# Design review: an antibody Fv against a Ruminococcus DUF6756 protein

The binder covered a mixed surface of helices and loops on a DUF6756 family protein from Ruminococcus sp. The site took in the helical N-terminal region, a second helical stretch bearing aromatic and aliphatic side chains, and neighboring loops rich in aspartate. All structures were computer models, and the binding effects were predicted from them, not measured.

Target sequence: MKISNIINSGEAERAGMRLQIENIIKSCGIDRTRFHEYSKTGYPQVIARFLYTFTDFQKDARTDPVCLEYCFLRFRKEWEKLVIPYDWADMIGRTREYVSGKTDGKVFLILSHGWVYEGFIDEIMQVLGETDNHLSDFYIMSPKYDWLAAYCDDGDAMVLYEKRQV

Starting design: VH: QVQLQQSGAELVKPGASVKLSCKASGYIFIYYHMHWVKQRPGQGLEWIGEIYPYDGNTNYNQIFEGKATLTVDKSSTTAYLQLSSLTSEDSAVYYCARGKLSKPGKKYWGQGTSVTVSS VL: DIVMTQSPSSLTVTAGEKVTMTCKSSQSLFNSYNGMNGLTWYQQIPGQPPKLLIYWASNRRSGVPDRFTGSGSGTDFTLTISSVQAEDLAVYYCQNFGTDVLTFGVGTKLELK

Backbone model:
Amino acid sequence: MKISNIINSGEAERAGMRLQIENIIKSCGIDRTRFHEYSKTGYPQVIARFLYTFTDFQKDARTDPVCLEYCFLRFRKEWEKLVIPYDWADMIGRTREYVSGKTDGKVFLILSHGWVYEGFIDEIMQVLGETDNHLSDFYIMSPKYDWLAAYCDDGDAMVLYEKRQV
Amino acid sequence: QVQLQQSGAELVKPGASVKLSCKASGYIFIYYHMHWVKQRPGQGLEWIGEIYPYDGNTNYNQIFEGKATLTVDKSSTTAYLQLSSLTSEDSAVYYCARGKLSKPGKKYWGQGTSVTVSS
Amino acid sequence: DIVMTQSPSSLTVTAGEKVTMTCKSSQSLFNSYNGMNGLTWYQQIPGQPPKLLIYWASNRRSGVPDRFTGSGSGTDFTLTISSVQAEDLAVYYCQNFGTDVLTFGVGTKLELK
Repeated sequence: MKISNIINSGEAERAGMRLQIENIIKSCGIDRTRFHEYSKTGYPQVIARFLYTFTDFQKDARTDPVCLEYCFLRFRKEWEKLVIPYDWADMIGRTREYVSGKTDGKVFLILSHGWVYEGFIDEIMQVLGETDNHLSDFYIMSPKYDWLAAYCDDGDAMVLYEKRQV
Repeated sequence: QVQLQQSGAELVKPGASVKLSCKASGYIFIYYHMHWVKQRPGQGLEWIGEIYPYDGNTNYNQIFEGKATLTVDKSSTTAYLQLSSLTSEDSAVYYCARGKLSKPGKKYWGQGTSVTVSS
Repeated sequence: DIVMTQSPSSLTVTAGEKVTMTCKSSQSLFNSYNGMNGLTWYQQIPGQPPKLLIYWASNRRSGVPDRFTGSGSGTDFTLTISSVQAEDLAVYYCQNFGTDVLTFGVGTKLELK
């Protein structure tokens, strides 16, 4: 299986995800100071640290864009706290409650094809609710890199991970 | 909520052609590949090929080249399998299944369409 | 094309027994991009479409009972059922994801005495 074939097969989904998010921002009147695409110079570092923190990928592999296609397989199992089986409305509500209990500030939304957004949980949940369950894998992550809510299409679940404190 | 609804059973004559359909719903059709699988009565599964609805690209198992043609209609979110020059060896159940090039597991399958080639 | 060889062709066992079946590929199924093996296991109950059990050789699909375990690497893979239940009567197929041609094994039929 050539990596170029994997990359090419993802191009429609990659473009469609971003366009869908941008259309939702416009149609719902979402305040871009509360939810926005992260800076182009900054978000590769966010992705790299996400992969380093929550997965067992080798250091060099973490800069490879294909790693986001497979990172769900490589999350640190020992940090798994809860599996929420698929029910889109229930997942949205439970994720909102969990994140609100962790922080009042902005968090990251990472899409499986490398788009990074930053925003408050209410706006993120509004955006995800408007996608009508058409996204594949996506991740909501603490800006301190100490917890993660991961949705994996393969497993039909939202999985919560918390970094163990030392 | 992902559904793959296949067309009804076919009784066809040798030498004819048949076109089977697989109507997809509950997801964005162009984001996923559609696979087709053949199963003769009492036999195992045979992978026919796949099609990517976004651009229409196909990839066939060599033993089905010339026999099977995969197409899609994006506006109706329907995938098609056409079988030509039918013989009794083409009598089988044919399944469609949704896939993704980066992911091996196929979670969603159609119910199957039975094709019987009989004189 | 990759040839997938399953053995045995059939198994007859008593409920509660441990069952092991194998799948061998003619080429390595190792994927260097993710460090996993592109081997899938399906269960097919007569009259139904195949059901995904195991993906990437060892990952259970959500809802698959934990008595099902996939293992192996490279060319040699195993599906184990730790305590066979009546609902496990089916044919089990492996499928490769190592090349452009996604061939199936011929299947292992599981029967109860």

Numbering is sequential along each chain. Binder residues are marked heavy or light, and unmarked residues belong to the target.

## The heavy and light loops along the helices

Trial 1 assessed heavy Y32E/L101D, and the variant was predicted to bind less strongly than the starting design. Heavy L101 had packed against target M1, N5 and S9, while heavy Y32 only grazed D153. The variant could not be placed reliably, so its contacts were unknown. Two added carboxylates may have suited this acidic surface poorly.

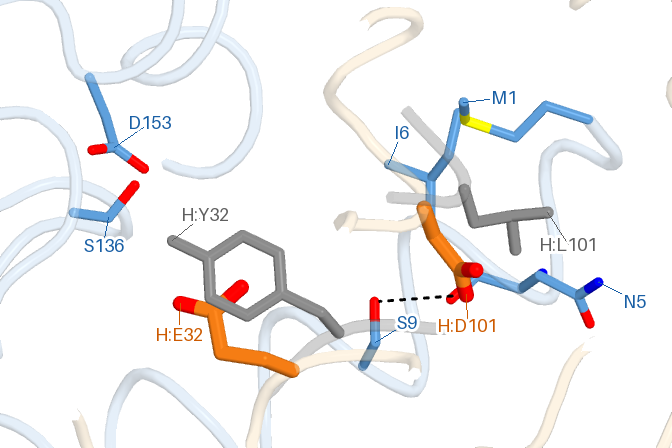
Heavy L101D and Y32E near target M1, N5, S9 and D153, with old side chains gray, new ones orange and target residues blue. The close-ups each come from a single predicted structure, whose polar contacts are dashed; a bond that most other predictions lack is treated as absent in the text.

My read on light N34V/N59K in trial 2 was a probable gain in predicted affinity, and the pair was carried forward. Light V34 kept the asparagine's packing on Y70 and its backbone hydrogen bond to R74, which needed no polar side chain. Light K59 still lay against L73. Elsewhere, heavy L101 reached I6 and light Y33 reached R62, while light Y55 left L73. Valine may have suited the aromatic ring, or lysine the target's negative charge, but neither was tested alone.

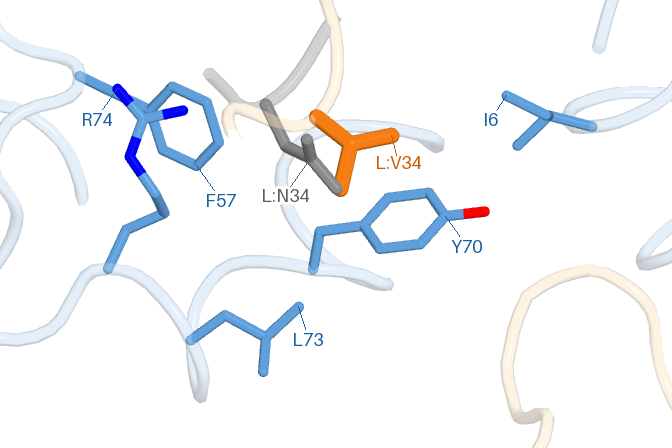
Light N34V beside target Y70, L73 and R74.

Trial 3 flagged heavy Y27N/Y31R with light D100Y as far looser than the running best in the prediction. Heavy R31 traded the tyrosine's packing on A12 for a salt bridge to E13 and contacts with H134 and S136. Light Y100 replaced a hydrogen bond to N5 with packing on M1 and N5, and heavy position 27 stayed marginal. However, the binder shifted, and heavy K100 lost its own bridge to E13. The new salt bridge may simply have displaced an existing one.

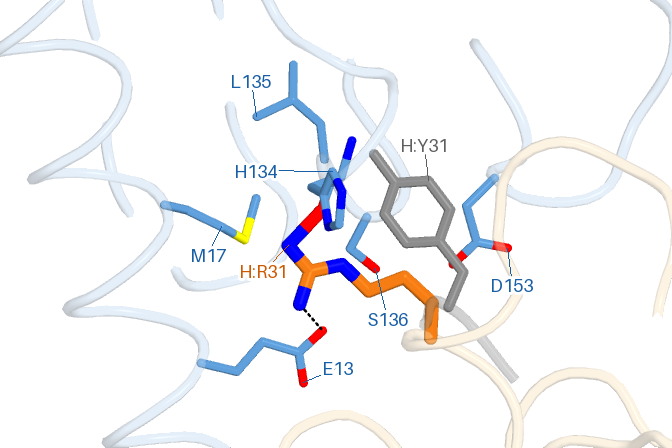
Heavy Y31R near target E13, H134 and S136, with the old binder laid onto the new pose.

In trial 4, heavy I28Y with light W56I/F97D was predicted to bind far less strongly than the running best. Heavy I28 had rested on H134, light W56 on Y70 and L73, and light F97 on M1. No trustworthy arrangement emerged for the variant. Removing two aromatic contacts was a plausible cause, though heavy Y28 could also have contributed.

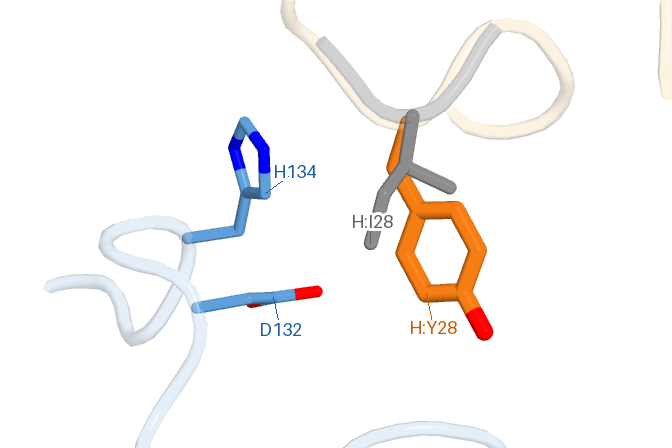
Heavy I28Y near target D132 and H134, with the variant laid onto the earlier design's pose.

## The acidic loop and the center of the site

For trial 5, I read heavy I30A with light Y55R/S62H as a probable gain in computed affinity, and it became the running best. Light R55 kept the tyrosine's packing on D154 and added a salt bridge to it, a natural match for an acidic loop. Light H62 packed on P85 and A157, where serine had only skimmed D154 through D156. Heavy A30 gave up contact with A12, and heavy L101 left M1. The light-chain contacts offered the likelier explanation, but no mutation was isolated.

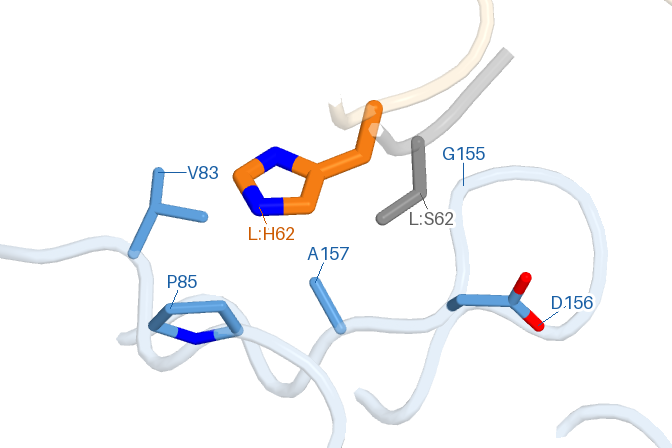
Light S62H near target P85, D156 and A157, with the old binder laid onto the new pose.

Heavy Y54S/S102M, in trial 6, was flagged as far looser in predicted binding than the running best. Heavy Y54 had covered A12, and heavy S102 had nestled among I6, E69 and Y70, hydrogen bonding to E69. The variant's placement was too uncertain to interpret. Methionine lacked the hydroxyl for that bond and may have been too long, while the loss of the tyrosine ring could have added to the cost.

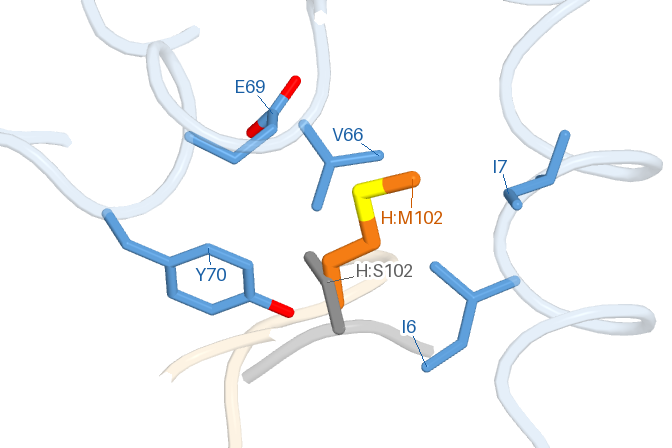
Heavy S102M among target I6, E69 and Y70.

## The heavy CDR1 edge

Trial 7 assessed heavy Y27D/I28L, which was predicted to bind more strongly than the running best and replaced it. Heavy L28 kept the isoleucine's contact with H134 and extended to G16 and M17, suggesting that leucine's branching fitted better between helix and loop. The backbone hydrogen bond at heavy position 27 moved from H134 to D132, although this brought two negative charges close. Light R55 gained F72 and lost its bridge to D154. The two mutations' contributions could not be separated.

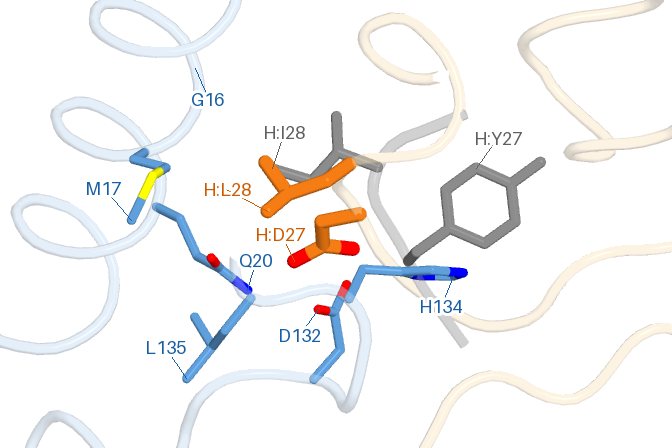
Heavy I28L and Y27D near target G16, M17, D132 and H134.

My read on heavy L28Y/Y31F in trial 8 was a probable loss in predicted affinity. Heavy F31 preserved the packing on A12, E13 and G16, whereas heavy Y28 kept M17 and H134 but exchanged G16 for Q20. I inferred that a ring at heavy position 28 fitted less snugly than leucine.

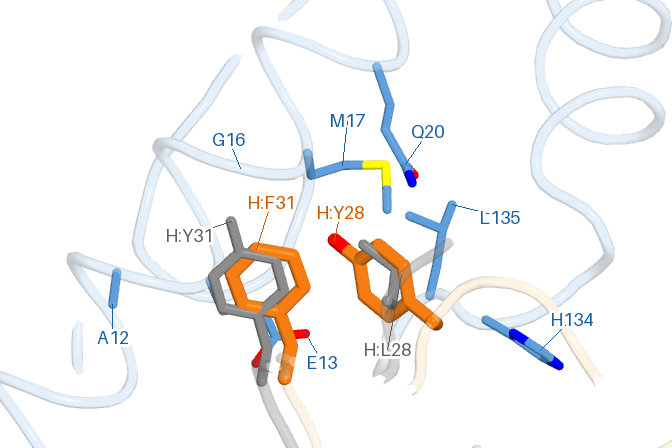
Heavy L28Y and Y31F near target A12, G16, Q20 and H134.

## The rim of the interface

Trial 9 flagged heavy R98N with light H62Y as probably indistinguishable from the running best in modelled binding, so it was not kept. Neither residue at heavy position 98 held a steady contact. Light Y62 packed on V83, C152, D156, A157 and V159, a patch the histidine had only brushed, while light R55 left F72. The extra packing brought no evident net benefit.

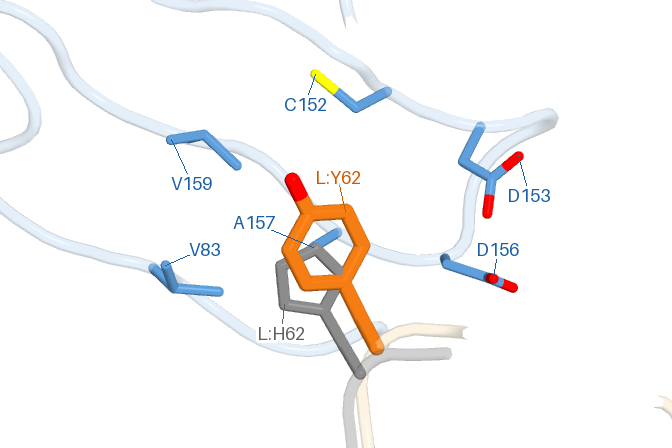
Light H62Y beside target V83, C152, A157 and V159.

In trial 10, heavy Y108D with light G98I was predicted to bind about as strongly as the running best, which stayed in place. Heavy D108 lost the tyrosine's hydrogen bond to the D154 backbone, and heavy K107 stopped packing on D153. Light I98 turned a glancing contact with M1 into a backbone-to-backbone hydrogen bond. These changes may have cancelled, or each may have mattered little.

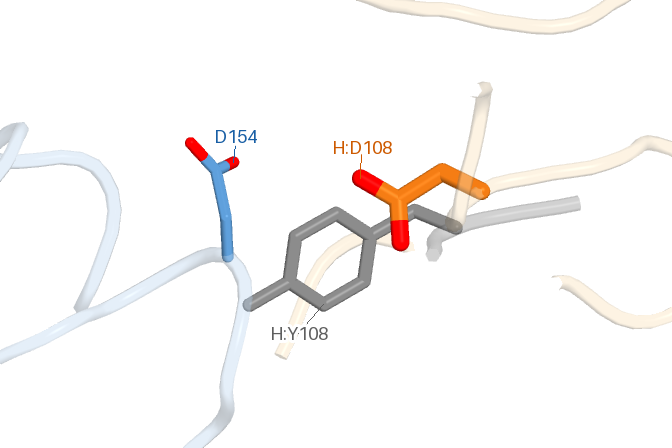
Heavy Y108D near target D154.

## The helical faces and adjoining loops

I read trial 11, heavy Y31V/Y108K with light W56L, as a large loss in predicted affinity. Heavy V31 retained E13 but no longer reached A12 or G16, and light L56 retained L73 but not Y70 or F72. Heavy K108 lost the hydrogen bond to D154. The smaller aliphatic side chains apparently could not cover the helices as the rings had, and new salt bridges elsewhere did not compensate.

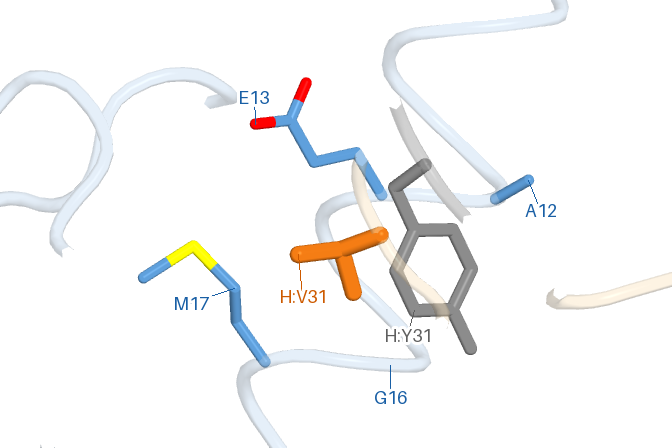
Heavy Y31V against target A12, E13 and G16.

Trial 12 flagged heavy D27N/L28H with light V34Y as far looser than the running best in the prediction. Heavy N27 removed the like-charge pairing with D132, but heavy H28 left G16 and M17 and hydrogen bonded to Q20. Light Y34 stayed on Y70 without the backbone bond to R74, and heavy K100 lost its bridge to E69. Rings may have fitted poorly where leucine and valine had sat.

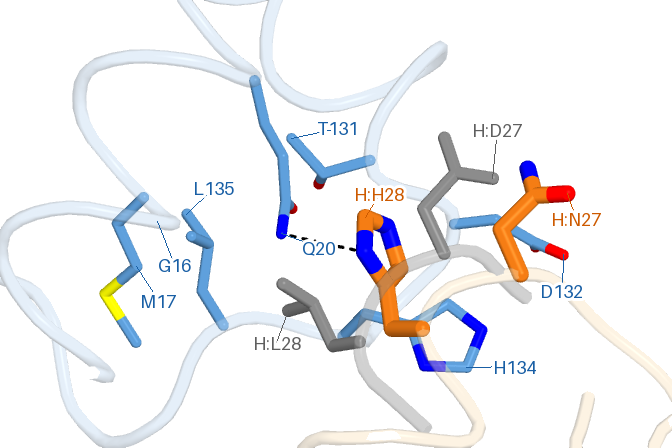
Heavy L28H and D27N near target M17, Q20, D132 and H134.

Assessed in trial 13, heavy S102K with light V34I was predicted to bind far less strongly than the running best. Heavy K102 replaced serine's hydrogen bond to E69 with a salt bridge and gained packing, while light I34 kept valine's contacts and added M1. Heavy K103 lost its bridge to D154 as light R55 formed one. These contacts did not explain so large a drop, though crowding at heavy position 102 would also fit the earlier methionine result.

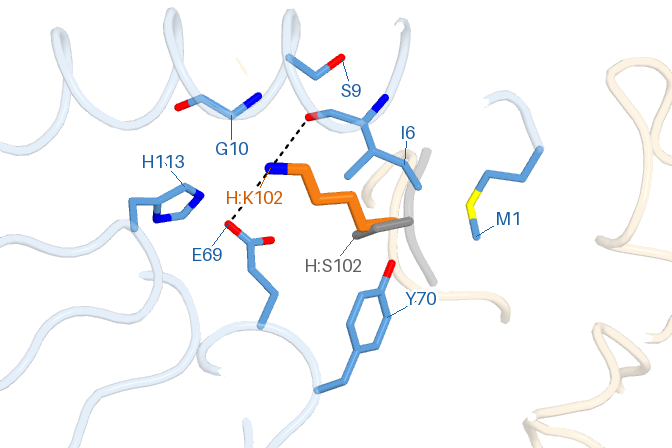
Heavy S102K among target I6, E69 and Y70.

My read on heavy D27N/Y31F in trial 14 was probably no real difference in predicted affinity, and the running best stood. Heavy F31 matched the tyrosine's packing, suggesting that the hydroxyl was dispensable. Heavy N27 moved its backbone bond from D132 to N133 and touched Q20. This tolerance pointed toward heavy L28Y as the liability in trial 8, and away from heavy D27N in trial 12.

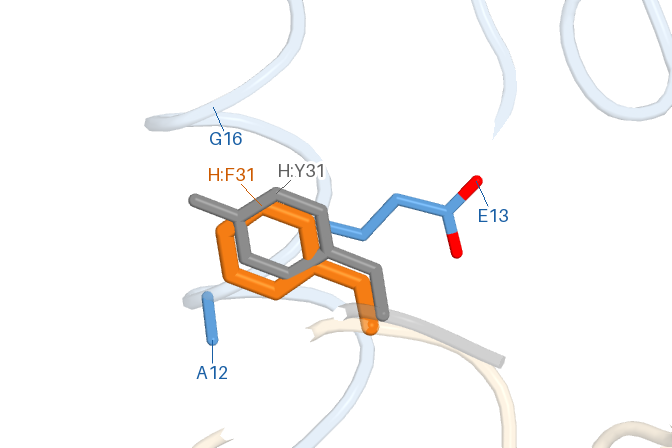
Heavy Y31F against target A12, E13 and G16.

Heavy L101R with light H62F, in trial 15, was flagged as probably indistinguishable from the running best in computed binding and was set aside. Heavy R101 kept N5 but lost I6. Light F62 packed broadly, including on F72, V83 and V159, while heavy K103 and light R61 lost bridges to D154 and D156, respectively. Again, a larger ring at light position 62 came with no net gain.

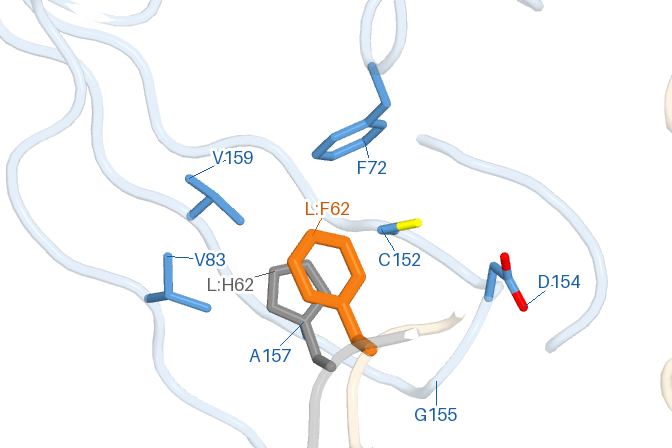
Light H62F beside target F72, V83, A157 and V159.

Trial 16 assessed heavy D27G/Y52A/L101M, and the variant was predicted to bind less strongly than the running best. Heavy G27 lost the backbone bond to D132, heavy A52 no longer reached S9, and heavy M101 moved from N5 and I6 to S9. Thinner packing on the N-terminal helix or a floppier glycine-bearing loop could have been responsible.

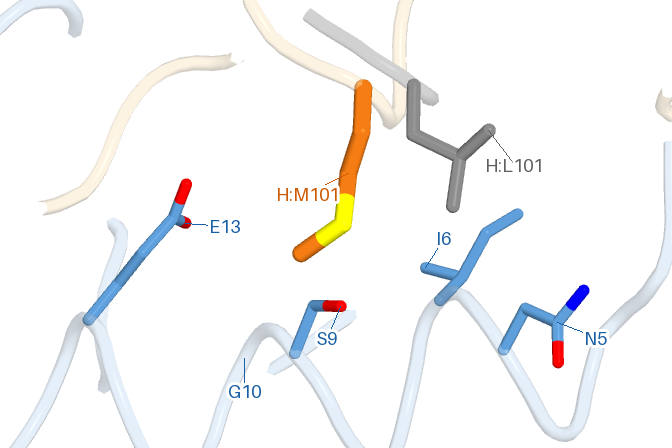
Heavy L101M near target N5, I6 and S9.

## The whole interface

The best design came from trial 7 and carried heavy Y27D/I28L/I30A with light N34V/Y55R/N59K/S62H. It was predicted to bind far more strongly than the start, with moderate confidence in the modelled interface.

Final design: VH: QVQLQQSGAELVKPGASVKLSCKASGDLFAYYHMHWVKQRPGQGLEWIGEIYPYDGNTNYNQIFEGKATLTVDKSSTTAYLQLSSLTSEDSAVYYCARGKLSKPGKKYWGQGTSVTVSS VL: DIVMTQSPSSLTVTAGEKVTMTCKSSQSLFNSYVGMNGLTWYQQIPGQPPKLLIRWASKRRHGVPDRFTGSGSGTDFTLTISSVQAEDLAVYYCQNFGTDVLTFGVGTKLELK

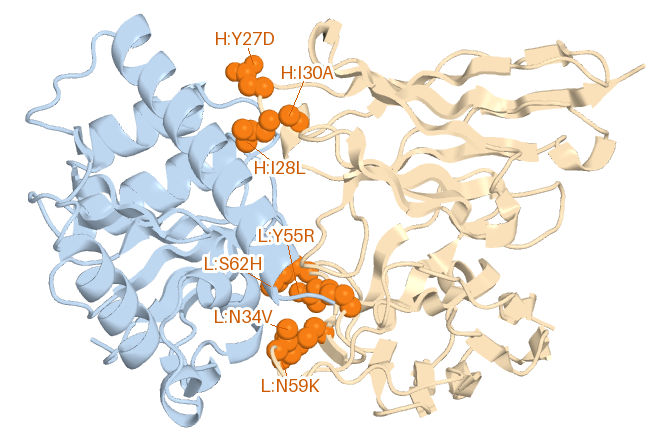
The final complex, with the target pale blue, the binder pale orange and side chains that differ from the start as orange spheres.

The predictions favored aromatic cover on the helices: tyrosine or phenylalanine at heavy position 31 over A12, E13 and G16, and light W56 over Y70, F72 and L73. They favored aliphatic heavy L28 and light V34, and a small hydrogen-bonding serine at heavy position 102. Basic side chains met the target's acids, with heavy K100 on E13 and E69, heavy K103 on D137 and D154, and heavy K107 with light R55 and light R61 around D153 and D156. Heavy position 27 and light position 62 appeared more forgiving.

Because every trial combined mutations, the cautions were inferences. The predictions argued against rings at heavy position 28, long side chains at heavy position 102, acids placed together at heavy positions 32 and 101, and trading helix-facing aromatics for small or aliphatic residues.